Side-chain swaps in a minibinder against an Apibacter DUF7000 protein

The target was a DUF7000 domain-containing protein from Apibacter adventoris.

Target sequence: MKKKDLNYLVSVYKEQQGDMQVAYSELVKYVQKLKTLFSKELGQKFSFGNVFQGYMDYTYFYLSNDHLKNKKLKLGLVLNHKEMRFEIWLLGQTKEIQRKYWNLLKDTKWVKGSEIPQYSVFEVVLVDNPNFNDLGTIN

Starting binder: MRESRRVRRLEREYREALRYVARNGEDFEEYVRRQFKSVEVIIFKLLLFYFDFLEFAFDGRVDFDPEVREYFRRLLRRRR

Modelled complex:
Amino acid sequence: MKKKDLNYLVSVYKEQQGDMQVAYSELVKYVQKLKTLFSKELGQKFSFGNVFQGYMDYTYFYLSNDHLKNKKLKLGLVLNHKEMRFEIWLLGQTKEIQRKYWNLLKDTKWVKGSEIPQYSVFEVVLVDNPNFNDLGTIN
Amino acid sequence: MRESRRVRRLEREYREALRYVARNGEDFEEYVRRQFKSVEVIIFKLLLFYFDFLEFAFDGRVDFDPEVREYFRRLLRRRR
């Protein structure tokens, strides 16, 4: 039985309605609340972009400041849904800049492996296996 | 530009955690996971990453706690 049968895939999709929709919605809300908190607490150091909810793969928002912009770089705070962890991505504003900084940074602790990532210069884990219930208790 | 009071508190608490771990030989990630909320860790690790990266990339022009700066300067000496 092949998993490329669209009728089968529709059946799988229907079976996931309910708890999966709620879980995904709550994870997106968590990232939105995190961006709001970061804007309040770090807004003097960074400007923050809108949250990109993704397709249940990555939910993220960009951070920037004048230092990063002058180098045509930006940061992404990323919830990785597959690994269920928060990551920071260094990104170039273009593929040329991405390649430039990958070559400059490939021997540093931030770059893992020998191949340039598809969308980033590097990706660093910040928090693995976070406790998602704690956001509302930060004063 | 001054950081918020919450960010200053978190920086102070994280610095104390680094000292505690160094004195007592505990695993830093395990200690932090026990002592801090995940959001607090995200905030502080983002700031430490950014300071570390700026020190490397932009000649250290971000005003940050001198003890944290010195700790991460040692990590930047991985260049050949």

All structures and binding outcomes here are computed predictions, with no measurements behind them.

Trial 1 was Glu3Pro + Phe56Ile. Binder Glu3 had formed a salt bridge with target Lys45, and Phe56 had rested on target Leu105, Thr108 and Trp110. The swaps had no predicted effect on binding, so the starting design remained the reference. Pro3 made no lasting contact and Ile56 kept only Trp110, suggesting that the lost contacts were dispensable.

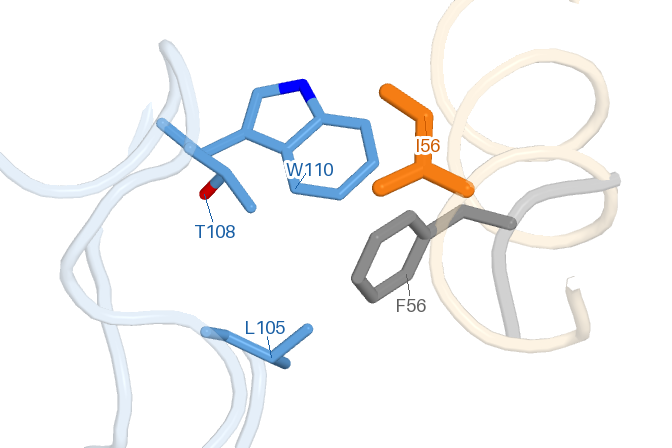
Phe56Ile by target Leu105, Thr108 and Trp110, with the old side chain gray, the new one orange and target residues blue. These views use one predicted model apiece and draw its polar contacts as dashes; the text counts only contacts that most of the models share.

Trial 2 was Ala57Asp + Arg78Glu. Ala57 had grazed target Lys71, while Arg78 had no regular partner. Predicted binding was indistinguishable from the reference. Asp57 lay against Lys71 but formed no salt bridge, despite their opposite charges.

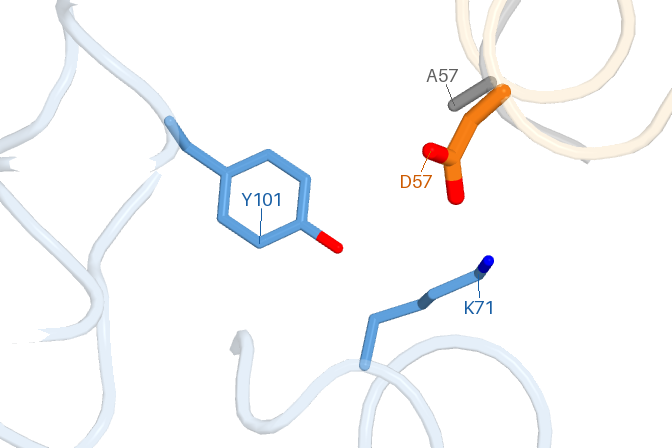
Ala57Asp by target Lys71 and Tyr101.

Trial 3 was Glu3Arg + Ser38Arg + Ile42Val + Ile43Phe. Besides Glu3, this replaced Ser38, hydrogen-bonded to target Asn131 and Asp134; Ile42, nestled among target Leu34, Phe38, Leu77, Phe86 and Val127; and Ile43, against target Leu37 and Phe38. The model estimated that binding fell sharply. It found no reliable placement, perhaps because three closely fitted positions in the binder's third helix changed size together.

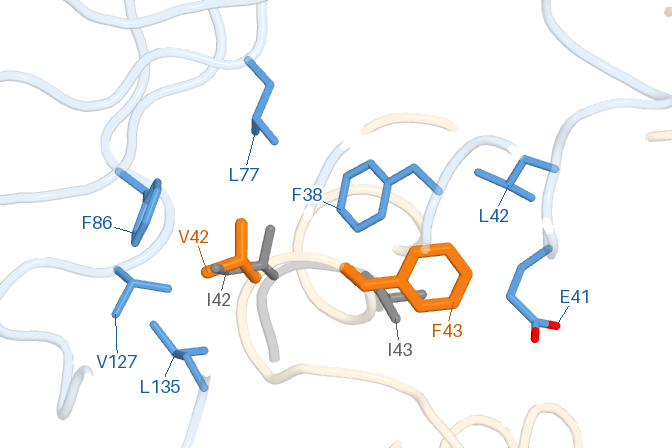
Ile42Val and Ile43Phe near target Phe38, Leu77, Phe86 and Val127.

Trial 4 was Arg6His + Val7Arg + Val39Met + Tyr50Leu. Arg6 and Val7 had met target Glu41, and Val39 target Leu135 and Ile138. Tyr50 had touched target Phe46 and Leu68 and hydrogen-bonded to Asn65. The computed effect was neutral. The binder shifted, putting Met39 against target Tyr30, Lys33, Leu34 and Leu37, and Leu50 against target Phe38 and Phe46. This fresh packing may have offset the lost polar bonds.

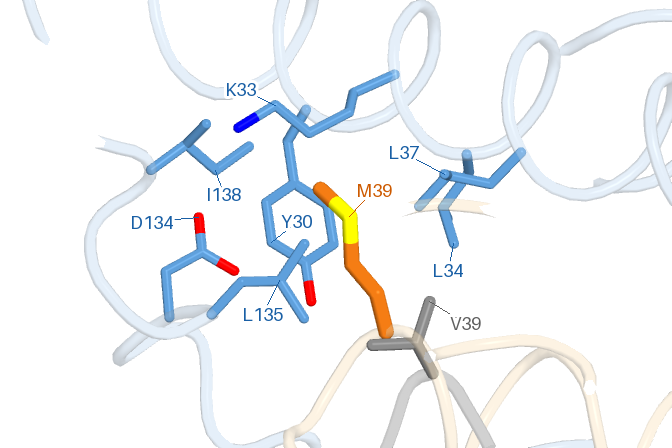
Val39Met among target Tyr30, Leu34, Leu37, Leu135 and Ile138.

Trial 5 was Ile42Val + Ile43Asn + Leu47Gln + Tyr50Arg. All four old residues had lain on hydrophobic target side chains, Leu47 on target Leu42. The model suggested far lower affinity than before. No convincing complex emerged, plausibly because polar groups are costly to bury against such a greasy surface.

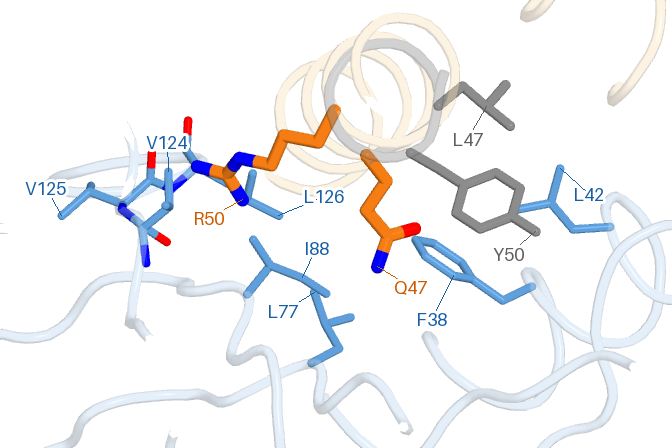
Tyr50Arg and Leu47Gln, overlaid on the earlier pose, near target Phe38, Leu42 and Ile88.

Trial 6 was Ser4Thr + Ser38Leu + Phe49Tyr + Asp63Asn. Ser4 and Asp63 had only brushed the target, Ser38 had made its hydrogen bonds, and Phe49 had sat among target Leu75, Ile88, Trp110 and Phe122. The swaps greatly weakened predicted binding. The binding mode was uncertain; a buried hydroxyl at 49 or added bulk at 38 could have been responsible.

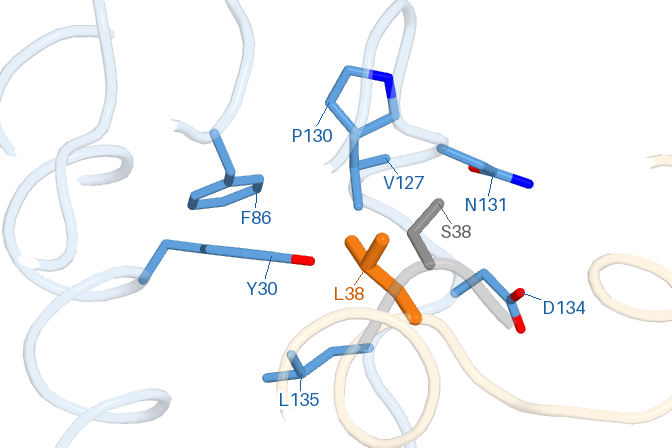
Ser38Leu near target Pro130, Asn131 and Asp134.

Trial 7 was Lys37Val + Ala57Ser + Leu76Trp + Arg78Leu. Binder Lys37 had touched target Asp134 and Thr137; the others had little or no contact. Against the reference, modelled binding was comparable. Val37 met target Asp134 and Ile138, while the rest stayed peripheral, which probably limited their influence.

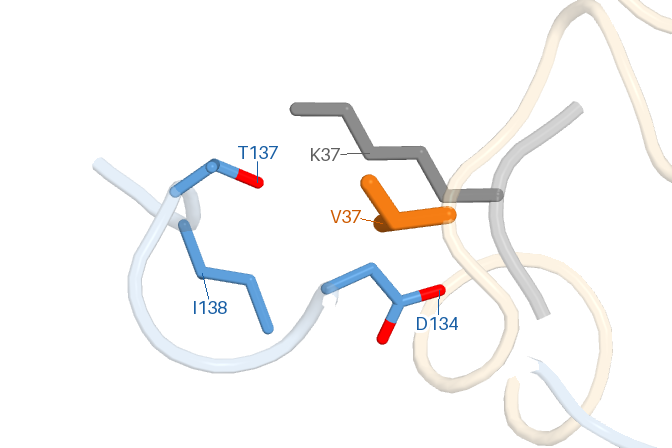
Lys37Val by target Asp134, Thr137 and Ile138.

Trial 8 was Leu46Tyr + Phe58Lys. Leu46 had fitted against target Phe38 and Ile88, and Phe58 against target His67 and Lys71. The model estimated diminished binding. The binder moved, Tyr46 traded Phe38 for target Leu126, and Ser38 lost its hydrogen bonds. Lys58 sat beside target Lys71, so both charge repulsion and crowding at 46 were plausible causes.

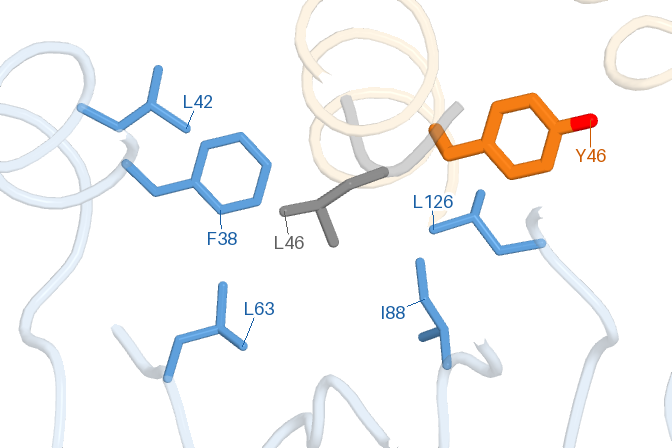
Leu46Tyr among target Phe38, Ile88 and Leu126.

Trial 9 was Met1Ile + Arg9Thr + Ile42Phe + Phe56Leu. Met1 and Arg9 had been largely free, Ile42 had occupied its hydrophobic pocket, and Phe56 had covered the target's Trp110 patch. The predicted effect was neutral. In a shifted pose, Phe42 kept all its pocket partners except Leu77, and Leu56 retained only Trp110. The pocket apparently could accommodate a ring.

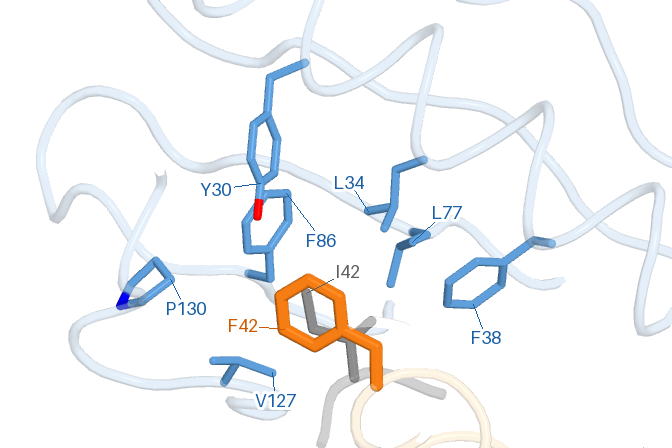
Ile42Phe among target Leu34, Phe38, Leu77, Phe86 and Val127.

Trial 10 was Ser4Ala + Ile43Val + Tyr50Phe + Phe53Leu. Ser4 had been marginal, Ile43 and Tyr50 had lain by target Phe38 and Phe46 respectively, and Phe53 had contacted target Leu90, Trp110 and Phe122. Modelled affinity ended up much lower, with no dependable pose. Since position 50 had already tolerated losing its hydroxyl, the missing ring at 53 was a reasonable but unproven suspect.

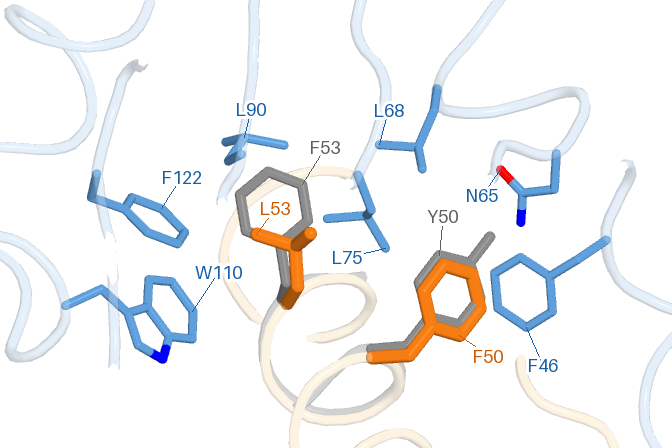
Tyr50Phe and Phe53Leu near target Phe46, Asn65, Leu90, Trp110 and Phe122.

Trial 11 was Arg6Ser + Asp52Glu + Leu54Arg + Leu75Met. Arg6 and Asp52 had formed salt bridges with target Glu41 and Lys109, Leu54 had touched target His67, and binder Leu75 had been free. The swaps left predicted binding about the same. Both bridges disappeared as the binder shifted, but a new one between Glu11 and target Lys45 may have compensated.

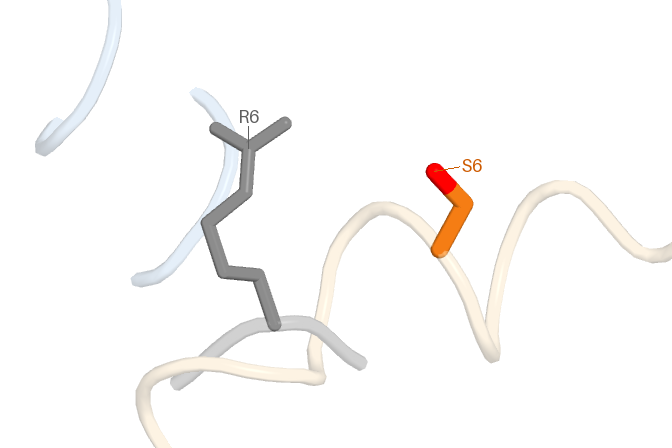
Arg6Ser, with the old binder overlaid on the new pose and no target residue close enough to show.

Trial 12 was Ile42Leu + Ala57Ile. Ile42 had sat in the pocket by target Phe86, and Ala57 just within reach of target Lys71. Predicted binding was far superior, and this variant became the reference. Leu42 kept every pocket contact and added target Leu126, while Ile57 pressed against Lys71. Fuller nonpolar packing was the likely reason, though neither swap was tested alone.

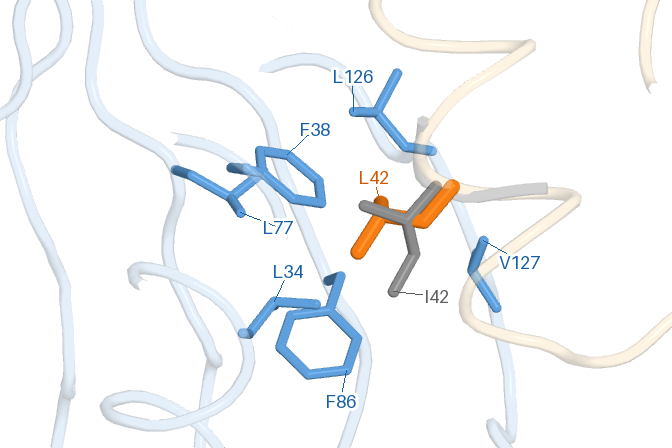
Ile42Leu among target Leu34, Phe38, Leu77, Phe86, Leu126 and Val127.

Trial 13 was Ser38Phe + Tyr50Trp. Ser38 had bonded to target Asn131 and Asp134, and Tyr50 to target Asn65. The model estimated reduced binding. Both new rings touched more of the target, but the hydrogen bonds to Asn131 and Asn65 vanished. Extra bulk seemed a poor substitute for the original fit.

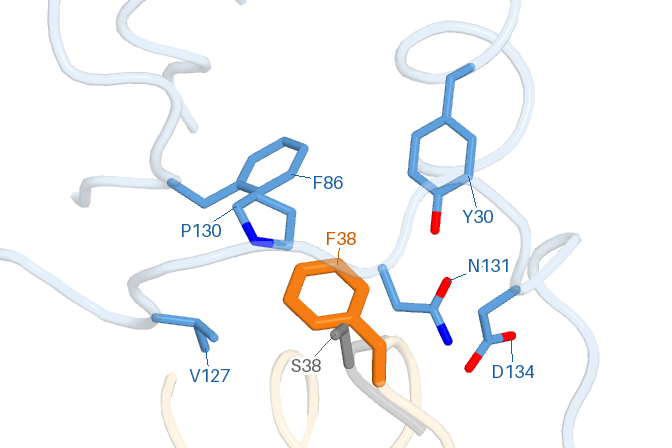
Ser38Phe near target Phe86, Val127, Pro130, Asn131 and Asp134.

Trial 14 was Val39Pro + Leu42Ile + Lys45Phe + Phe64Gly. Val39 had touched target Leu34, Leu135 and Ile138, and Leu42 had filled its pocket. Binder Lys45 had lain on target Leu126, and Phe64 on target Lys45. The computed effect was neutral. The binder docked differently, with Pro39 on target Pro130 and Asn131, Ile42 touching only Val127, and the other two disengaged. These contacts did not explain the tie.

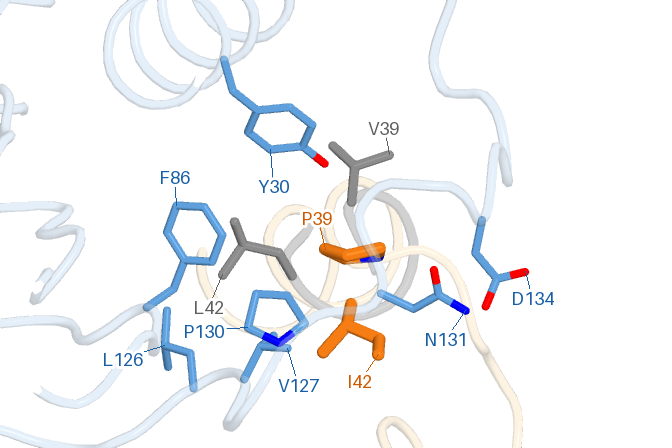
Val39Pro and Leu42Ile near target Val127, Pro130 and Asn131.

Trial 15 was Glu40Gln + Phe58Ile. Glu40 had leaned on target Ile138, and Phe58 on target His67 and Lys71. The model suggested much lower affinity. Gln40 lost its contact, Ile58 merely skimmed the surface, and binder Leu42 let go of Leu126. Together with trial 8, this hinted that the flat ring at 58 mattered.

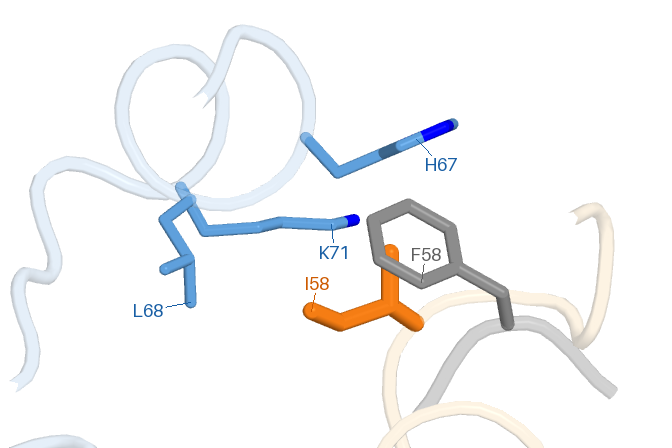
Phe58Ile by target His67, Leu68 and Lys71.

Trial 16 was Arg6Glu + Ile43Val + Leu76Asp + Arg79Lys. Arg6 had bonded to target Glu41 and Asn139, Ile43 had touched target Phe38, Leu76 had grazed target Lys109, and Arg79 had been free. The swaps improved predicted binding and were carried into the reference. Val43 touched target Phe38 and Leu42, while Glu6, Asp76 and Lys79 made little or no contact. The first helix may have settled better, as Leu10 gained a backbone hydrogen bond to Glu41. Valine at 43 thus seemed unlikely to explain trial 10 alone.

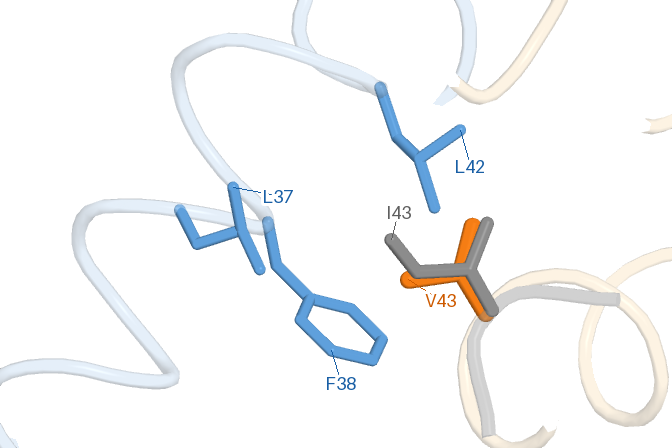
Ile43Val by target Leu37, Phe38 and Leu42.

Trial 17 was Leu42Phe + Leu46Val + Phe49Tyr + Leu54Lys. The old residues had lined the third helix, facing target Phe86, Phe38, Trp110 and His67 respectively, among others. Modelled binding was far inferior to the reference, and no trustworthy arrangement was found. Phe49Tyr had now accompanied that result twice, making its hydroxyl a suspect, although it was never isolated.

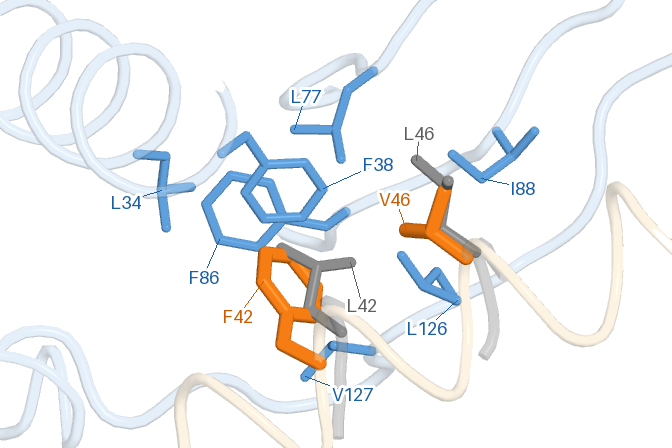
Leu42Phe and Leu46Val near target Phe38, Leu77, Phe86 and Ile88.

Trial 18 was Glu13Lys + Asp76Leu. Neither old residue had consistently touched the target. The model estimated a large loss of binding. The new residues made no lasting contact either, but the binder shifted, Leu10 left target Glu41, and binder Glu6 approached that like charge. The cause was presumably indirect, perhaps through the binder's fold or overall charge.

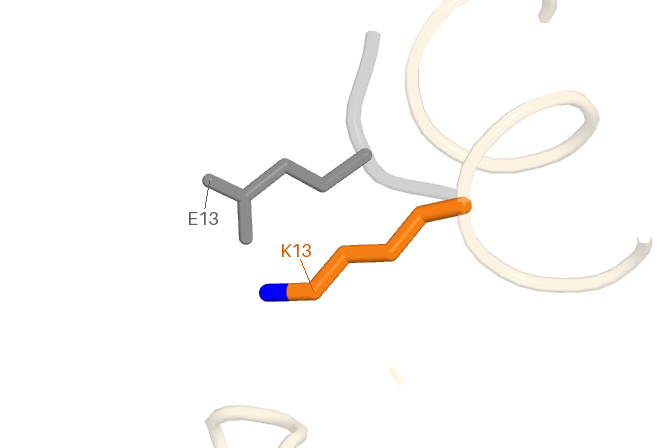
Glu13Lys, with the old binder overlaid on the new pose and no target residue near enough to draw.

The best design was that of trial 16, carrying Arg6Glu + Ile42Leu + Ile43Val + Ala57Ile + Leu76Asp + Arg79Lys. It was predicted to bind far better than the start, with a confidently modelled interface.

Final binder: MRESREVRRLEREYREALRYVARNGEDFEEYVRRQFKSVEVLVFKLLLFYFDFLEFIFDGRVDFDPEVREYFRRLDRRKR

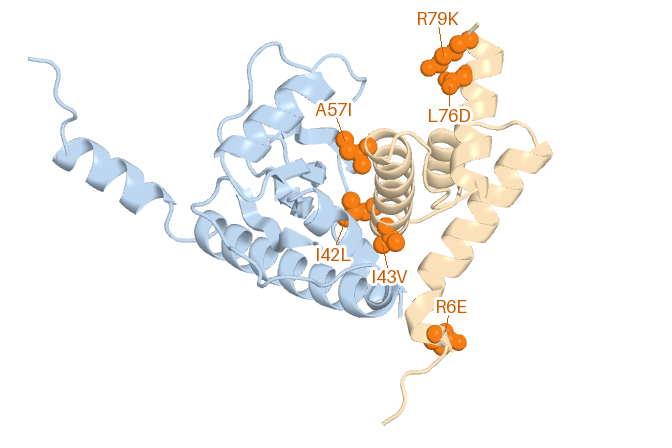
The final complex, with the target pale blue, the binder pale orange and side chains that differ from the start as orange spheres.

For this target, the predictions favor a helix with a continuous hydrophobic face. On the binder, that means leucine at 42 in the pocket around target Phe38, Phe86 and Leu126, and modest aliphatic side chains at 43, 46 and 47. It also means phenylalanines at 49 and 53 against target Trp110 and Phe122, isoleucine at 57, finally beside target Tyr101, and phenylalanine at 58 against target Lys71. A small, hydrogen-bonding Ser38 suits target Asn131 and Asp134, and Tyr50 suits target Phe46 and Asn65, although leucine was tolerated there. Position 56 and the outlying salt bridges appear more forgiving.

The predictions disfavor bulk at 38, new polar groups along the hydrophobic face, and loss of the ring at 53 or 58. Even residues away from the interface deserve care, and because every swap came with others, these preferences remain inferences.